# Reading a nanobody interface one replacement at a time

The target is a helix-turn-helix domain-containing protein from Bacilli, a member of a fold family best known for binding DNA. The binder is a nanobody. Everything below, structures and outcomes alike, was computed; no assay was run, so whether any of these designs truly binds is unknown.

Target sequence: MNILSEEFQQQLVDSVADQVSKTFSVMSDKAKKRYLRYSKEAPSYCCVSQGTFNTWVVEYQIPVSIIGGVKIVDTNDLDQFISKHKI

Starting nanobody: DVQLVESGGGLVQPGGSLRLSCAYSGSIDNPDFVDWYRQAPGKERELVAGIGTGDAGEADSTNYADSVKGRFTISRDSAKNTVYLQMNSLKPEDTAVYYCNALKIVRGYLYAYWGQGTQVTVSS

In silico complex, binder last:
């Protein structure tokens, strides 16, 4: 016989969901958006068009990773590039 | 040993059409981006249209300068290693040398390769 009330079962589900959400936030607080898709996310992160971003990547040799046919850029490299060009 | 050859330029009247071709060969296959630029005399080179290879399982993307949107169409035939620029409703201000620019990621870095250009003249 199930002796757990529906309210208790729902409280358990809600508590687990909250704990998972908190744990994920803590684990990703420094690494949130650490790795971006080259074409979709990286230009948006830098607030520029794809064409402008391509020009930067070529001219300033920003590293790009390819893993299983997916192009990925590290935000640390983007942040360093931007910091180097402060005036 | 990368080669890019543009063709299809010429003289055309306003309202006419041309199709430019960019054939790429050598050690480059499946470039990550192929862009068309143009440069009119005394002006800076400007992006006209671009096509980007989608990540695995994703479609290619296209983009256009506002000045050509709705008139020009970029496309790719990967089997022929060729990118096309269909230019419709041509205007005198489209007169320029058109350059093909292929971009490829090699060993973690993006490299650019340029063709020699093809002249497009739209004369009223």

Residues are numbered sequentially along each chain as shown, not by an antibody scheme.

In the starting model, all three of the nanobody's variable loops (CDRs) met the target. In CDR1, Phe33 lay against the target's Tyr38, Gln50 and Asn54. CDR2 handled the charged side: Asp55 formed salt bridges with target Arg37 and Lys71, Glu58 formed another with Arg37, and Ala56 paired backbone to backbone with Gly69. CDR3 covered a greasier surface. There, Ile105 sat on Val64, Ile66 and Lys71, Tyr109 on Gln61, Ile62 and Pro63, and Leu110 on Asn54, Val57 and Val58.

Each mutant below was built on the running best, meaning the best design found up to that point.

## D35E/T53S/L110F

This mutant touched all three CDRs. Asp35 made only slight contact with target Asn54, Thr53 gave a backbone hydrogen bond to Lys71, and Leu110 nestled against Asn54, Val57 and Val58.

Carrying D35E/T53S/L110F, the binder was predicted to bind worse than the running best, so the start stayed in place. Glu35 gained a hydrogen bond to Asn54, but Ser53 kept only a faint contact with Lys71, and Phe110 shifted to Tyr38, Val57 and Val64. The bulkier aromatic ring may suit Leu110's spot poorly, though the three changes can't be separated here.

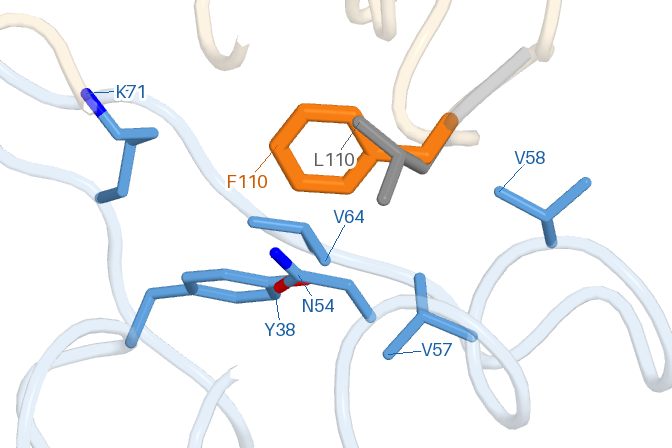
L110F, with the old side chain in gray, the new one in orange and target residues including Tyr38, Val57, Val58 and Val64 in blue. Dashes in these pictures mark polar contacts in a single prediction; the text follows the consensus of the predictions, so the two can differ.

## F33Y/I105R/Y109G

Phe33 packed against Tyr38, Gln50 and Asn54; Ile105 against Val64, Ile66 and Lys71; Tyr109 against Gln61, Ile62 and Pro63.

The target was modelled with the F33Y/I105R/Y109G mutant, which was expected to associate far less readily than the running best. The starting design stayed. The predicted pose was too uncertain to read new contacts from. One plausible factor is that Arg105 put a positive charge near target Lys71, while Gly109 removed a whole side chain.

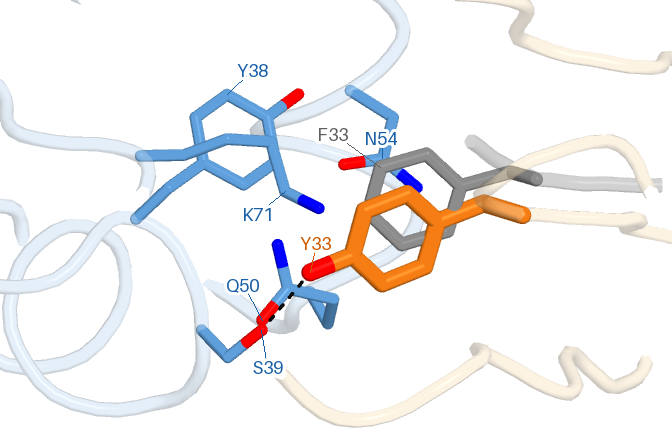
F33Y, shown with target residues Tyr38, Ser39, Gln50, Asn54 and Lys71.

## F33Q/E58D/Y109R

Here the aromatic residues at 33 and 109 were both replaced, along with Glu58, the partner of target Arg37.

It was F33Q/E58D/Y109R being evaluated, and the result was predicted to be a far looser binder of the target than the running best. Nothing was carried forward. Again the binding pose was unreliable. Asp58 kept the negative charge, so the loss of two aromatic side chains is the likelier problem, but the trial doesn't prove it.

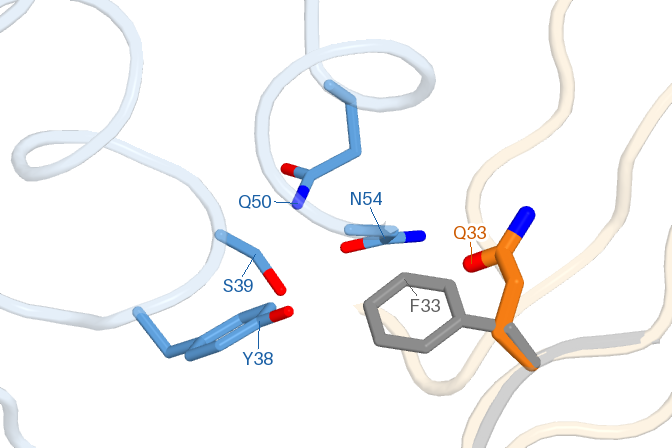
F33Q, laid onto the earlier design's pose, near target Tyr38, Ser39, Gln50 and Asn54.

## D32T/D55Y

Asp32 only grazed target Lys71. Asp55 did far more: salt bridges to Arg37 and Lys71, packing on Val70, and a side-chain hydrogen bond to the backbone of Lys71.

Let's talk about D32T/D55Y. It was predicted to hurt binding to the target badly, and the running best was unchanged. No dependable placement emerged for either new residue. Tyrosine has no negative charge to offer Arg37 and Lys71, which probably mattered, although D32T changed at the same time.

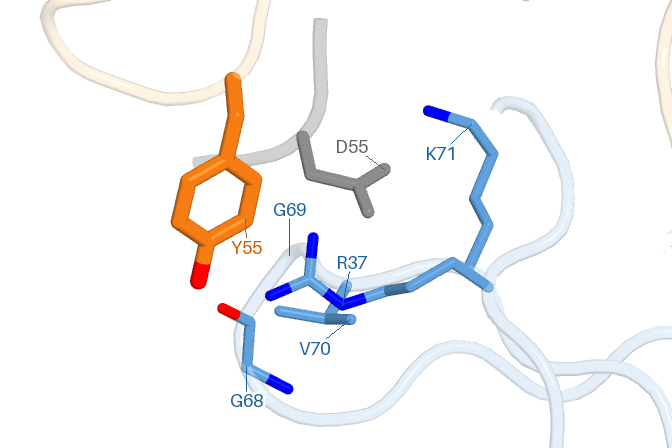
D55Y, laid onto the earlier design's pose, beside target Arg37, Gly68, Gly69, Val70 and Lys71.

## D32G/Y109N

Asp32 was replaced again, this time together with Tyr109, the residue resting on target Gln61, Ile62 and Pro63.

Carrying D32G/Y109N, the binder was predicted to bind far worse than the running best, and neither replacement was kept. The model gave no trustworthy view of the new contacts. Asparagine is small and polar, a weak substitute for an aromatic ring against Ile62 and Pro63, but D32G may have contributed.

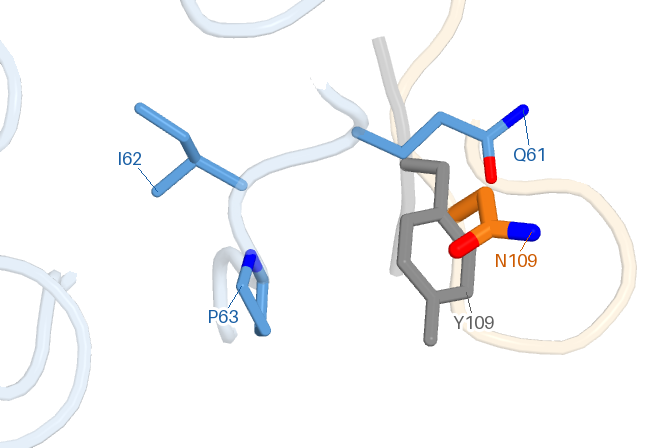
Y109N, with target Gln61, Ile62 and Pro63.

## Y109F

This single replacement kept Tyr109's ring and removed only its hydroxyl.

The target bound by the Y109F mutant was predicted to associate about as readily as with the running best, and the original tyrosine was retained. Phe109 still packed on Gln61 and Pro63, though no longer on Ile62. The hydroxyl appears to matter little here; the ring seems to do most of the work.

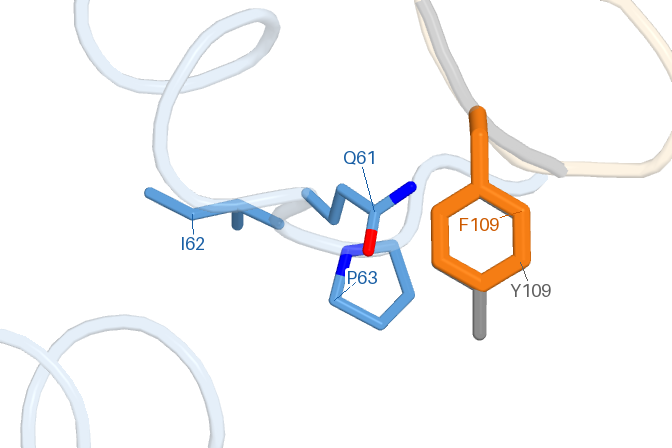
Y109F, against target Gln61, Ile62 and Pro63.

## I105L/Y109R

Ile105 covered Val64, Ile66 and Lys71, next to Tyr109 on Gln61, Ile62 and Pro63.

It was I105L/Y109R being evaluated, and the mutant was predicted to be a looser binder of the target than the running best, which remained as it was. Leu105 preserved all of isoleucine's packing, whereas Arg109 kept only a marginal contact with Gln61. That points toward the loss of the aromatic ring, without settling the matter.

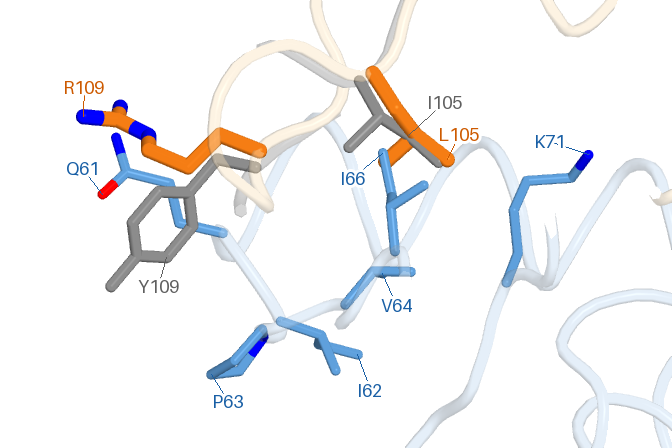
I105L and Y109R, with target residues including Gln61, Ile62, Pro63, Val64 and Ile66.

## F33L

Phe33, packed on Tyr38, Gln50 and Asn54, was changed alone.

Let's talk about F33L. It was predicted to hurt binding to the target severely, so Phe33 stayed. The pose could not be placed with confidence. Since leucine is also hydrophobic, greasiness alone seems insufficient at this position; the aromatic ring is probably what was missed.

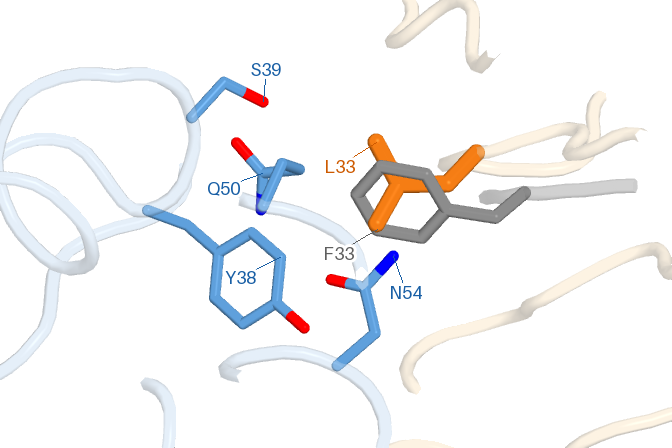
F33L, near target Tyr38, Ser39, Gln50 and Asn54.

## D55E/G108V

Asp55 was the main charged anchor to Arg37 and Lys71. Gly108 paired backbone to backbone with target Val64.

Carrying D55E/G108V, the binder was predicted to bind far worse than the running best, and both old residues remained. New contacts could not be read reliably. Glutamate keeps the charge but is longer, and valine adds bulk where glycine had none; either change could be responsible.

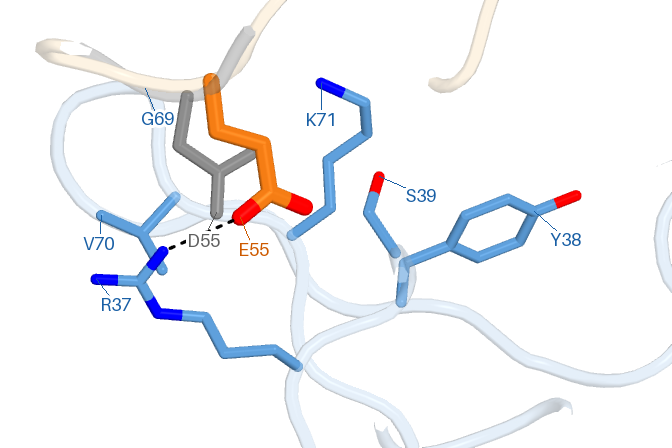
D55E, with target Arg37, Tyr38, Ser39, Gly69, Val70 and Lys71.

## A112P

Ala112, near the end of CDR3, packed on target Val58.

The target bound by the A112P mutant was predicted to associate more readily than with the running best. A112P was carried forward. Pro112 simply kept the packing on Val58, so the listed contacts don't explain the gain.

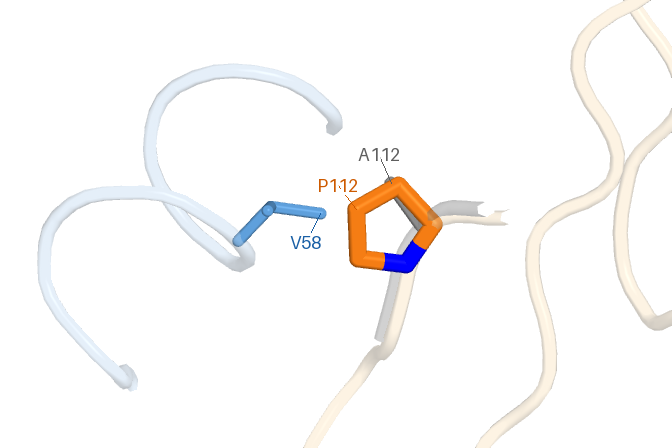
A112P, beside target Val58.

## G108V/Y109F

These neighbors sat on Val64 (Gly108, through its backbone) and on Gln61, Ile62 and Pro63 (Tyr109).

It was G108V/Y109F being evaluated, and the mutant was predicted to be a far looser binder of the target than the running best. Neither replacement was adopted. Oddly, Val108 kept the backbone pairing and added packing on Pro63, while Phe109 held all of tyrosine's contacts. Y109F had made little difference alone, which casts suspicion on G108V, but the contacts don't show why.

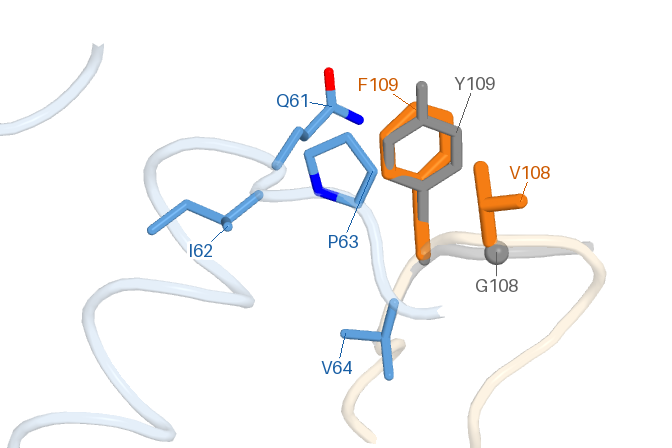
Y109F and G108V, with target Gln61, Ile62, Pro63 and Val64.

## F33Y/D35E

Phe33 packed on Tyr38, Gln50 and Asn54, and Asp35 barely met Asn54.

Let's talk about F33Y/D35E. It was predicted to help binding to the target, and both replacements joined A112P in the running best. Tyr33 kept the packing and added hydrogen bonds to Ser39 and Gln50; Glu35 gained one to Asn54. Leu110 lost its contact with Asn54. The added polar contacts probably helped, with credit shared between the two.

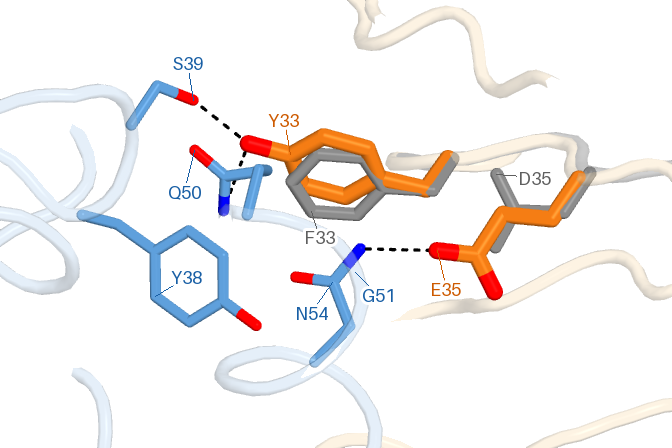
F33Y and D35E, with target Tyr38, Ser39, Gln50, Gly51 and Asn54.

## A56S/L103Y

Ala56 packed on Gly69 and paired with its backbone; Leu103 rested on Asn54.

Carrying A56S/L103Y, the binder was predicted to bind far worse than the running best, so both were dropped. Yet Ser56 retained its contacts, Tyr103 added packing on Val58, and Leu110 regained Asn54. The contacts offer no explanation for the drop.

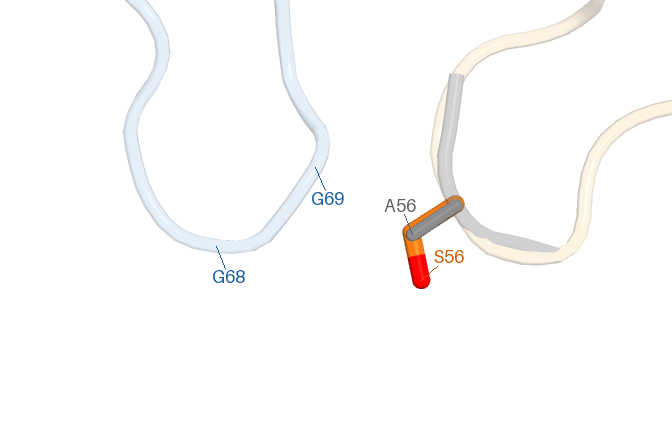
A56S, at target Gly68 and Gly69.

## Y109F, on the newer background

The same replacement was tested again, now alongside Tyr33, Glu35 and Pro112.

The target bound by this Y109F mutant was predicted to associate about as readily as with the running best, and Tyr109 was kept. Phe109 packed on Gln61, Ile62 and Pro63 just as tyrosine had, again suggesting that the hydroxyl is dispensable.

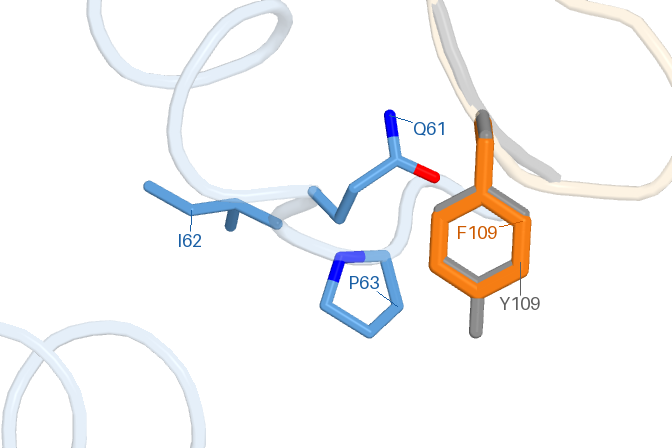
Y109F on the later design, with target Gln61, Ile62 and Pro63.

## D32M/I105L/G108V

Asp32 grazed Lys71, Ile105 packed on Val64, Ile66 and Lys71, and Gly108 paired with the Val64 backbone.

It was D32M/I105L/G108V being evaluated, and the mutant was predicted to be a tighter binder of the target than the running best. All three were carried forward. Met32 now packed on Tyr38 and Lys71. Leu105 held Val64 and Ile66 but let go of Lys71, and Val108 kept its pairing while adding Pro63. Extra hydrophobic surface may have helped, but the trial can't divide the credit.

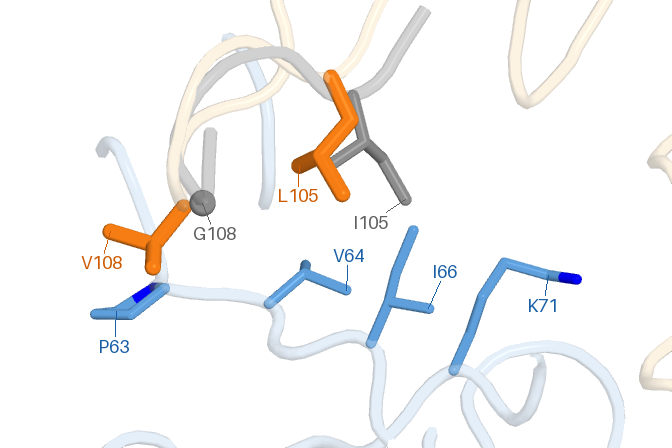
I105L and G108V, with target Pro63, Val64, Ile66 and Lys71.

## L110F/P112A

Leu110 packed on Val57 and Val58, and Pro112 on Val58.

Let's talk about L110F/P112A. It was predicted to hurt binding to the target strongly, so Leu110 and Pro112 stayed. Phe110 reached Tyr38, Val57 and Val64, but Met32 lost its packing on Tyr38 and Lys71, and Leu105 lost Val64. The larger ring may have crowded its neighbors, though removing the proline could also have contributed.

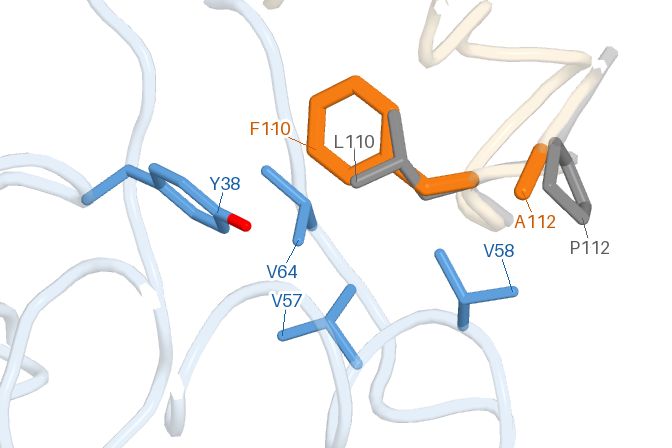
L110F and P112A, with target Tyr38, Val57, Val58 and Val64.

## The final design

The overall best carried D32M/F33Y/D35E/I105L/G108V/A112P and was predicted to bind far better than the start.

Final nanobody: DVQLVESGGGLVQPGGSLRLSCAYSGSIDNPMYVEWYRQAPGKERELVAGIGTGDAGEADSTNYADSVKGRFTISRDSAKNTVYLQMNSLKPEDTAVYYCNALKLVRVYLYPYWGQGTQVTVSS

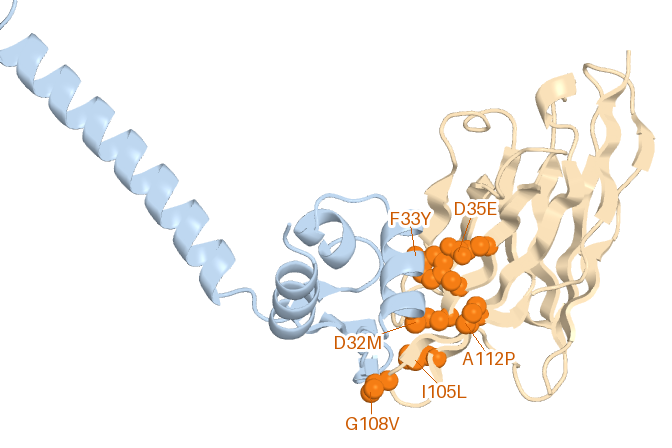
The whole final complex, with the target in pale blue, the binder in pale orange and the side chains that differ from the start as orange spheres.

## What this target wants from a binder

The predictions favor an aromatic residue at binder position 33, facing target Tyr38 and Gln50. Leucine alone fared far worse there, and tyrosine did well when paired with D35E. Position 109 also favors an aromatic ring against Gln61 and Pro63: phenylalanine matched tyrosine, while asparagine, arginine and glycine appeared only in losing combinations.

Opposite Arg37 and Lys71, the safest reading is to keep Asp55. Both replacements tried there lost heavily, though each had company. Glu58 also offers a fitting charge for Arg37, but its one test was not isolated.

Along Val57, Val58, Val64 and Ile66, hydrophobic side chains suit the surface. Leucine looks preferable to phenylalanine at 110, and either isoleucine or leucine seems workable at 105, where arginine is a risk near Lys71. Proline at 112 has the clearest individual support, even without a visible reason.

Position 108 calls for caution: valine appeared in two heavy losses and one gain, so its effect may depend on its surroundings. At 32, methionine belonged to a winning combination, while threonine and glycine did not. Finally, A56S/L103Y is a reminder that preserved contacts do not guarantee a good prediction.